Student: The target is phosphoglycerate mutase from Actinomycetes: MIVWMRHGESTWNATGRFQGHTAHPPLTDRGRAQVEAVLPDLQRLELTEVVTSPAVRAHQSATIVAEALGLPLTVDDRLVEQGAGEALAAVVTRVDDFLSGREAAARPLVVSHGDTIAVAWFRLTGDDLPGPLGNAGLVSIP

The starting minibinder has 63 residues: MLRGNFDSIPPSERELALFMFKRASRLFDRLIENGSDDPDDWARLRRRIDDARNAGVEVTIEL

The predicted pose of the binder on its target:
């Protein structure tokens, strides 16, 4: 089982701007609160690690969880959002590569972005997410 | 609504192409129903249509 989390609200989410590979917009105060609000749910999942996109908004979200739960945190470049010049098929390739390297005993929280999580859902279920995934939103994929 | 023709796509590639098309189609329907003043939404739609077309889907608008 892998649990995926979309990062908390960033300054560009508050304005509705597309963020792509942009690494710069940090979490807002609301974004930090969104992540903190899901901590009780995350504690119940017996997670063993946090793996995050390098984007500041994702890394900050992952840091809140890792510090609160006492978990090791690692960064994985394959978890970035679909880039401005990046075909969705390329996102599928890097998500497949990420999934192929996962250890069966690990129970990671994976902190990533809307389109990348939709790709992961598709690869594991055969379809798109049933609805929009909110900031700090969680999906669990067996 | 968007229409997709998948006939030119090898069967082994159709699942991904359908995923790309569904993402474009769902966004298109949402923007038509609810409207949007945000140019980023329309740019996102264009990208999703382009992804589907690059996968071989013939994407058209049915009125």
């Amino acid at each position: 089982m892998i649990v995926w989390m979309r990062h908390g609200e960033s300054t560009w989410n508050a304005t509705g701007r597309f963020q792509g590979h942009t690494a710069h917009p940090p979490l807002t105060d609301r974004g930090r609160a969104q992540v903190e609000a899901v901590l009780p749910d995350l504690q119940r999942l017996e997670l063993t690690e946090v793996v995050t996109s390098p984007a500041v908004r994702a890394h900050q979200s992952a840091t809140i969880v890792a510090e609160a739960l006492g978990l090791p945190l690692t960064v994985d470049d394959r978890l970035v959002e679909q880039g401005a010049g990046e075909a969705l098929a390329a996102v599928v390739t890097r998500v497949d590569d990420f999934l192929s390297g996962r250890e069966a005993a690990a129970r990671p929280l994976v902190v990533s972005h809307g389109d990348t999580i939709a790709v992961a859902w598709f690869r594991l279920t055969g379809d798109d997410l049933p609805g929009p995934l909110g900031n700090a939103g969680l999906v669990s994929i067996p | 609504m968007l229409r997709g023709n998948f006939d030119s796509i090898p069967p082994s590639e159709r699942e991904l192409a359908l995923f790309m098309f569904k993402r474009a189609s769902r966004l298109f329907d949402r923007l038509i129903e609810n409207g949007s003043d945000d140019p980023d939404d329309w740019a996102r739609l264009r990208r999703r249509i382009d992804d589907a077309r690059n996968a071989g889907v013939e994407v058209t608008i049915e009125l």

Where does it sit?

Tutor: Its first helix lies against a hydrophobic patch formed by target L88, A118, V119 and F122, bordered by the acidic D115, D127 and D128. Its second helix reaches target Q82 and F18. All structures and outcomes here are predictions, with no binding measurements behind them.

Student: Take L16W+R23W. Binder L16 rests on target F122, and binder R23 forms salt bridges with target D115 and D128. I claim this variant and the start bind about equally. True or false?

Tutor: False; it is predicted to bind worse, so the start remains the parent sequence. The variant has no reliable placement. Bulky tryptophans may crowd the interface, and neither can replace arginine's charge.

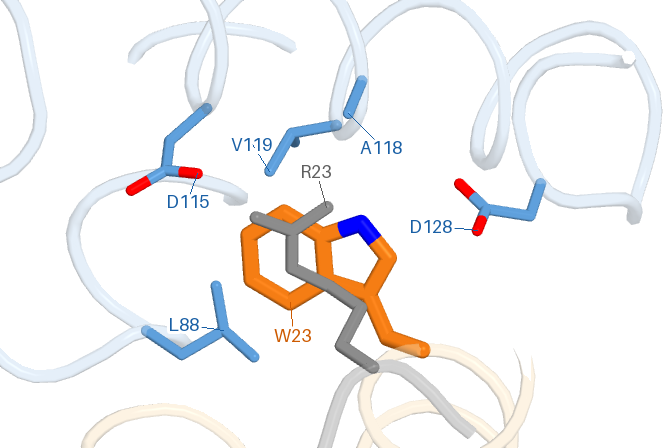
R23W is shown near target D115 and D128, with the old side chain gray, the new one orange and target residues blue. These views use one predicted model apiece and draw its polar contacts as dashes; only those that persist from model to model count as bonds in the text.

Student: In D38S+D40A, binder D38 starts out grazing target G16, while binder D40 touches target R17 and hydrogen-bonds to the backbone of target F18. How is the favourability of binding affected?

Tutor: It is predicted to be essentially unaffected, and the parent sequence stays. Binder S38 has no stable contact and A40 only brushes target F18, suggesting that this edge contributes little.

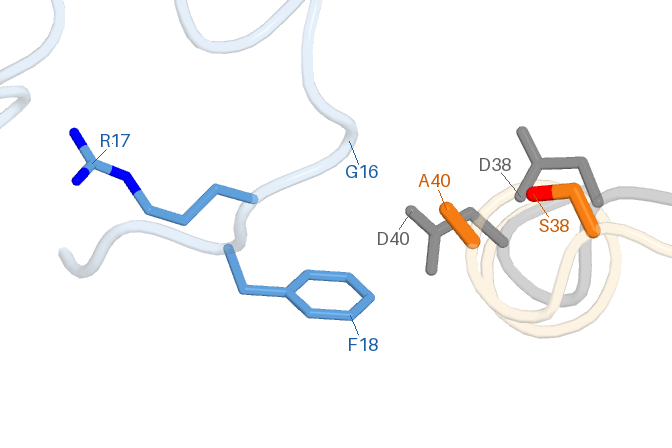
D38S+D40A is shown with target G16, R17 and F18.

Student: F19M+R23H replaces binder F19, nestled among target L88, A118, V119, F122 and D128, along with the salt-bridging arginine. True or false: it binds less tightly.

Tutor: True, far less tightly in the prediction, and it is dropped. No dependable binding mode emerges. Methionine lacks the ring's broad surface and histidine is mostly uncharged, so packing and charge pairing may both suffer.

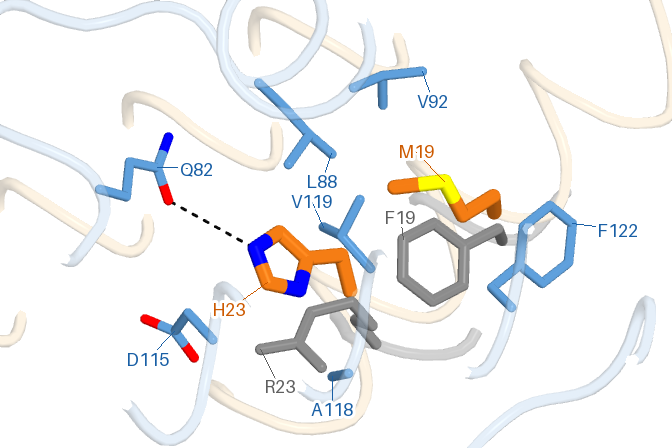
F19M+R23H is shown with target L88, D115, V119 and F122.

Student: F19Y+R23Q changes the same ring on the patch and the same arginine between the acids. Is binding about equal to that of the parent sequence?

Tutor: No, predicted binding is worse, and the pair is discarded. Its position on the target is uncertain. Tyrosine preserves the ring, so the missing positive charge is a plausible cause.

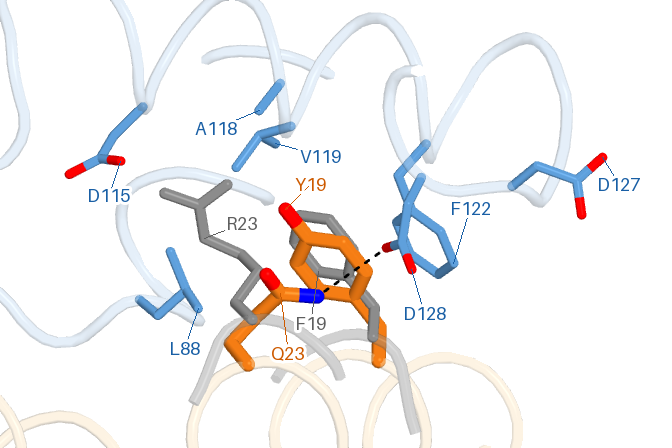
F19Y+R23Q is shown with target D115, A118, V119 and D128.

Student: L16M+F19M replaces binder residues that both lean on target F122. Does binding become more or less favourable?

Tutor: Computed favourability falls sharply, and the parent sequence stands. There is no trustworthy placement. With binder R23 intact, this suggests that its salt bridges cannot compensate when flexible methionines cover the patch.

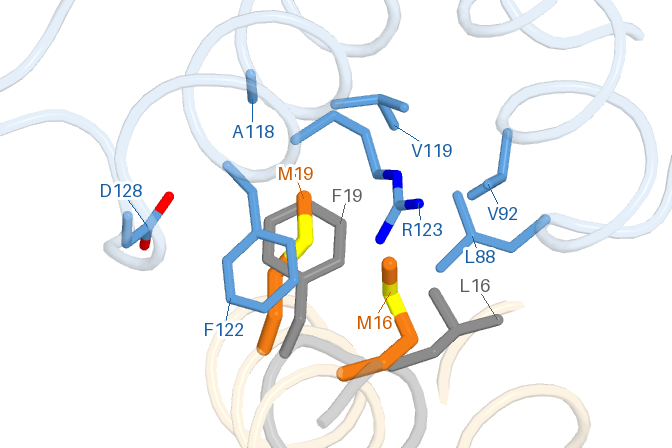
L16M+F19M is shown with target L88, V119 and F122.

Student: M20A shortens a binder side chain lying against target L88 and A89. True or false: the variant binds less tightly.

Tutor: False; it is predicted to bind more tightly and becomes the parent sequence. Binder A20 only skims target L88, but binder L16 now reaches target L88 and A89, and binder R23 settles against target D128. Removing bulk probably lets the helix seat better.

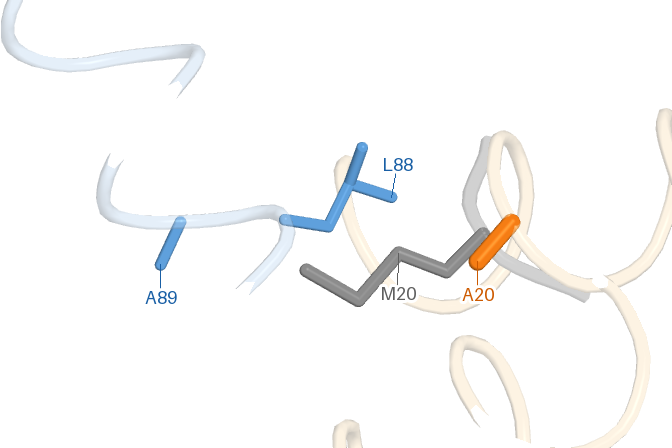
M20A is shown with target L88 and A89.

Student: Consider D40A+R47K. In this parent sequence, binder D40 has no lasting contact and binder R47 pairs with target D115. My claim is that binding stays about equal.

Tutor: False; modelled binding is better, and both changes carry forward. Binder A40 has no regular partner, and K47 just grazes target Q82. These contacts do not explain the gain, and neither change can take sole credit.

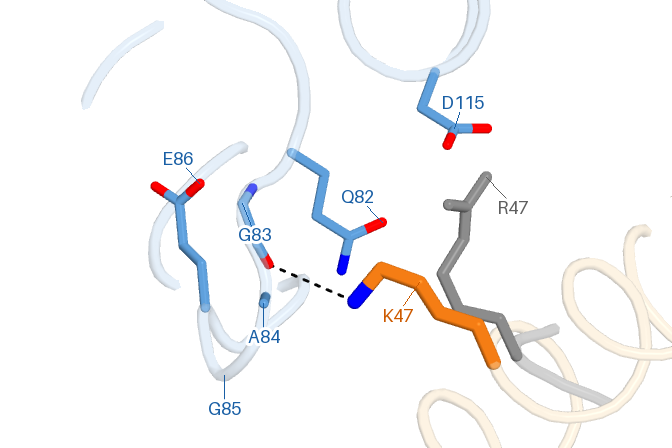
R47K is shown with target Q82, G83 and D115.

Student: Binder R48 now only brushes target D115. How does R48H affect the favourability of binding?

Tutor: It is predicted to stay level, so arginine remains. Histidine makes the same faint contact, suggesting that little depends on this side chain.

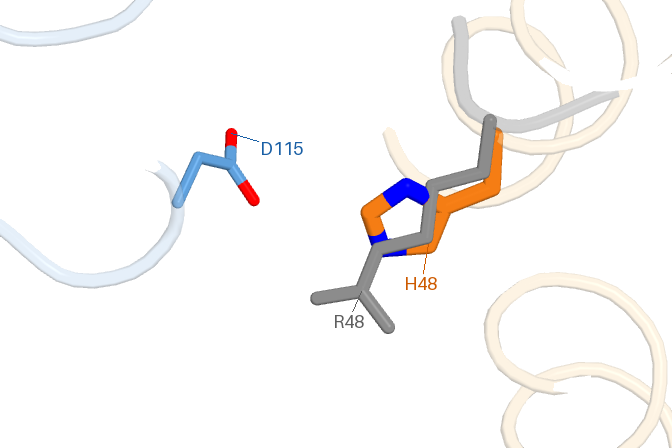
R48H is shown with target D115.

Student: E15Q neutralizes a binder residue resting on target F122. Is it true that this binds less tightly?

Tutor: No, expected binding is roughly equal, and the change is not kept. Glutamine still touches target F122, and binder R26 gains a hydrogen bond to the backbone of target P130. At binder position 15, reach may matter more than charge.

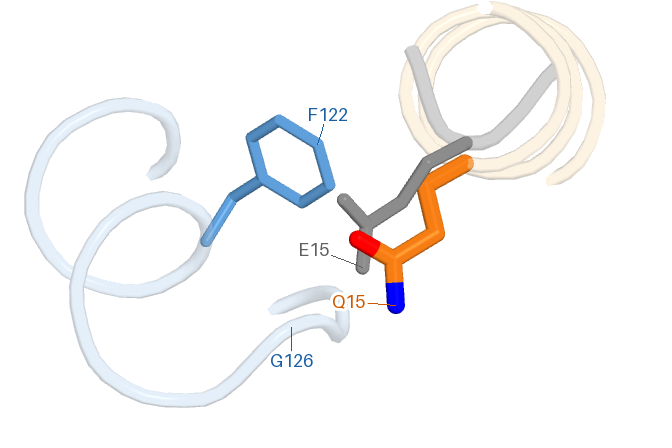
E15Q is shown with target F122 and G126.

Student: E15S+D51L changes that neighbour of target F122, plus binder D51, which hydrogen-bonds to target Q82 and lies against target L88. I claim equal binding.

Tutor: False; it is predicted to bind worse and is set aside. Serine hardly reaches target F122, while leucine touches target Q82 without a hydrogen bond and leaves target L88. Those losses apparently outweigh new packing of binder L16 on target V92 and binder R23 on target A118.

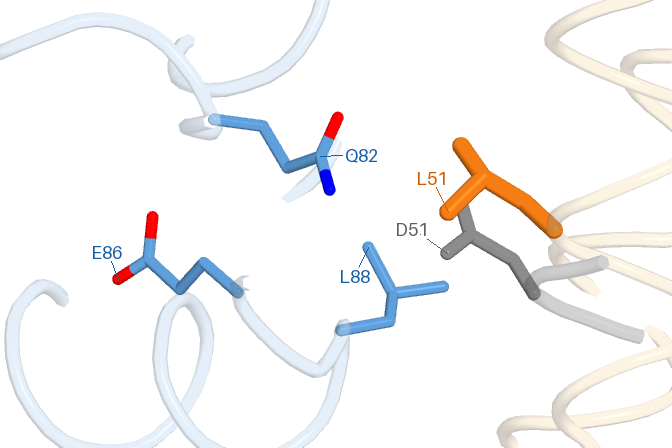
D51L is shown with target Q82, E86 and L88.

Student: F19I+D51Y replaces the ring on the hydrophobic patch and the aspartate bonded to target Q82. What happens to favourability?

Tutor: It drops steeply in the prediction, leaving the parent sequence in place. No clear binding arrangement appears. Branched isoleucine may fill the patch poorly, and tyrosine may be too large beside target Q82.

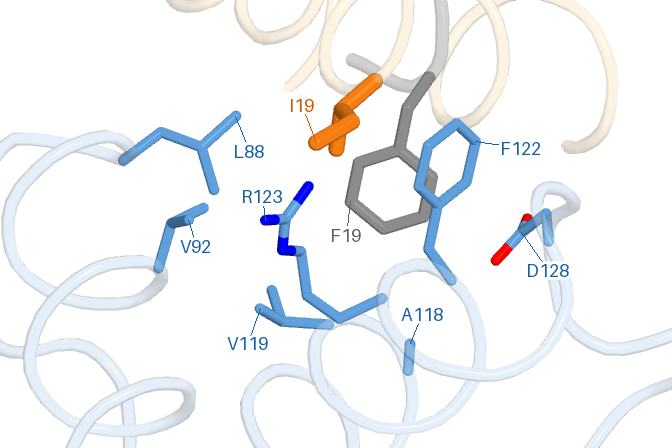
F19I is shown with target L88, A118, V119 and F122.

Student: In K47T+R48K, the outgoing binder residues lightly touch target Q82 and D115, respectively. True or false: binding weakens.

Tutor: False; computed binding is roughly equal, and neither change is adopted. Binder T47 grazes target Q82, while binder K48 hydrogen-bonds to it and forms a salt bridge with target D115. Binder L16 loses target A89, which may offset those additions.

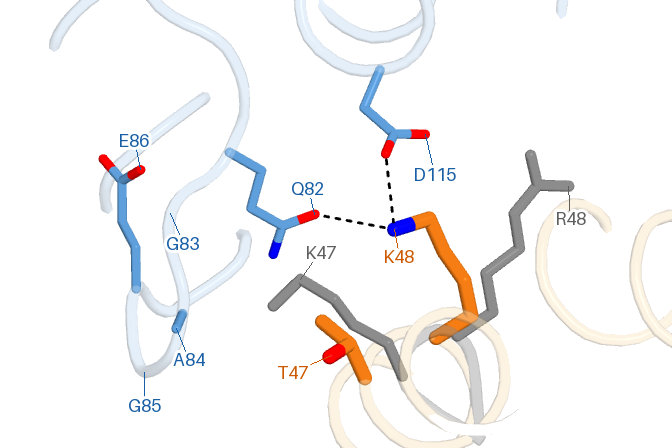
K47T+R48K is shown with target Q82 and D115.

Student: K47L+D51S replaces the lysine skimming target Q82 and the aspartate touching target Q82 and L88. Do variant and parent sequence bind about equally?

Tutor: No, the variant is predicted to bind worse and is dropped. Binder L47 meets target F18, and binder L16, R23 and A40 gain packing too. Serine keeps the hydrogen bond to target Q82 but loses target L88, hinting that binder position 51 needs both interactions.

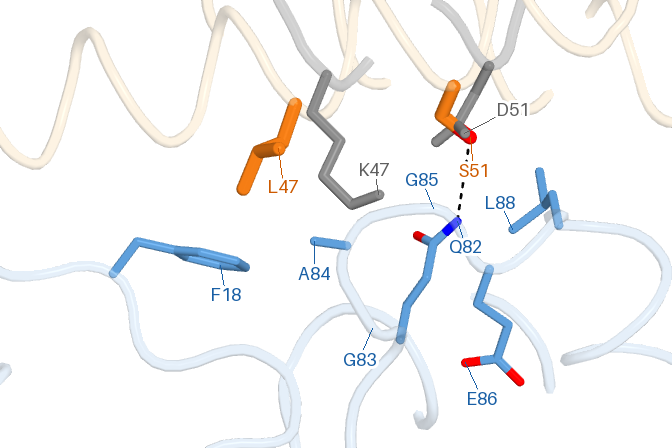
K47L+D51S is shown with target F18, Q82 and L88.

Student: F19Y+D51N changes the ring beside target A118 and V119, and the aspartate at target Q82 and L88. How does favourability respond?

Tutor: It is predicted to rise, making this the parent sequence. Binder Y19 keeps the ring's packing and adds hydrogen bonds to the backbone of target A118 and V119, while binder N51 preserves the aspartate's contacts. Binder R23 gains target A118, and binder R26 and K47 bond to the backbone of target P130 and Q82, respectively.

The hydroxyl may anchor the ring, and a neutral amide may suit this acidic surface, though their effects cannot be separated. The earlier setback with tyrosine may therefore reflect its companion change, R23Q.

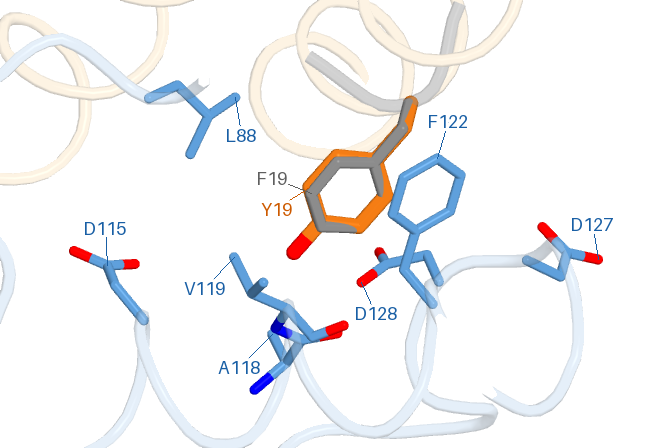
F19Y is shown with target L88, A118, V119 and F122.

Student: Take R26M+K47G. Binder R26 pairs with target D128 and bonds to the backbone of target L129 and P130. Binder K47 now engages target Q82 and D115. True or false: the variant binds less tightly.

Tutor: True, by a wide predicted margin, so it is not kept. Neither replacement holds a contact, and binder R23 loses target A118. Lost salt bridges and hydrogen bonds probably matter, and glycine may also loosen the helix.

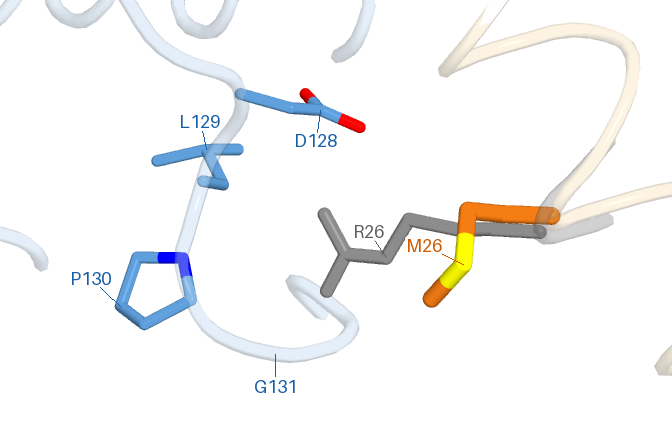
R26M is shown with target D128, L129 and P130.

Student: R23K+N51Y replaces the arginine touching target D115, A118 and D128, and the asparagine at target Q82 and L88. I claim binding is about equal.

Tutor: False; modelled binding is far worse, and the parent sequence holds. The variant cannot be placed with confidence. Lysine keeps the charge but may not span the acids as arginine's forked tip does, or tyrosine may crowd target Q82.

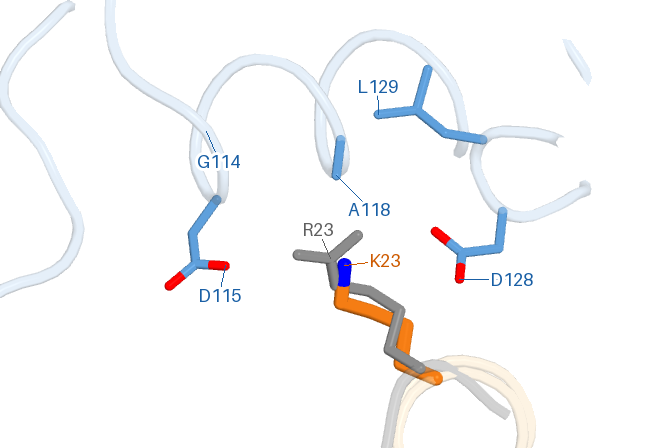
R23K is shown with target D115, A118 and D128.

Student: Y19V+A20L replaces the tyrosine packed and hydrogen-bonded in the patch, and the alanine grazing target L88. How is favourability affected?

Tutor: It is predicted to go down greatly, and the variant is discarded. No convincing placement remains. Valine offers neither ring nor hydroxyl, and leucine may restore unhelpful bulk at binder position 20.

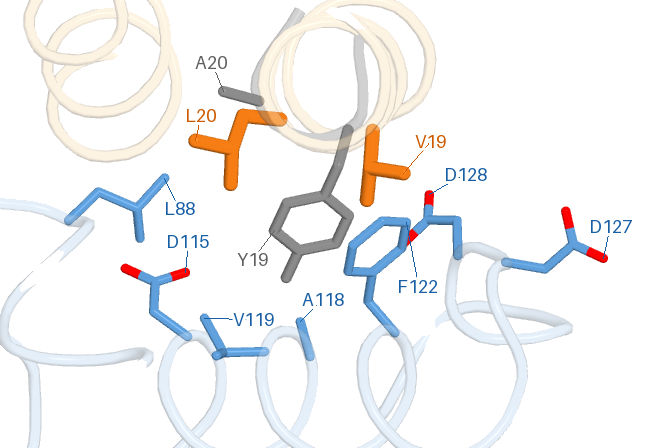
Y19V+A20L is shown with target L88, A118, V119 and F122.

Student: Which design is best overall?

Tutor: The one carrying F19Y+M20A+D40A+R47K+D51N. It has a confidently modelled interface and is predicted to bind far better than the start.

Its sequence is: MLRGNFDSIPPSERELALYAFKRASRLFDRLIENGSDDPADWARLRKRIDNARNAGVEVTIEL

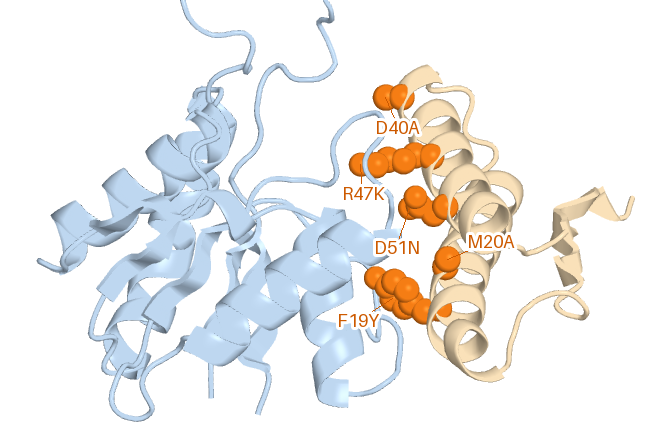
The whole final complex is shown with the target pale blue, the binder pale orange and side chains that differ from the start as orange spheres.

Student: What does this target want from a binder?

Tutor: The predictions favour an aromatic ring at binder position 19, with tyrosine able to cover the hydrophobic patch and bond to the target backbone. Around it, they favour leucine at 16, a small alanine at 20, and enough length at 15 to reach target F122.

Positive side chains line the acidic rim: binder K22 meets target D127, binder R23 bridges target D115 and D128, and binder R26 holds target D128 and the adjoining backbone. On the binder's second helix, the favoured design has lysine at 47 and a compact polar asparagine at 51 that reaches both target Q82 and L88. Binder positions 38, 40 and 48 appear more tolerant.

Most changes come in pairs, so individual roles are largely inferred. With that caution, the predictions argue against losing the binder's ring at 19, replacing its arginines at 23 and 26, or adding bulk at 20 or 51.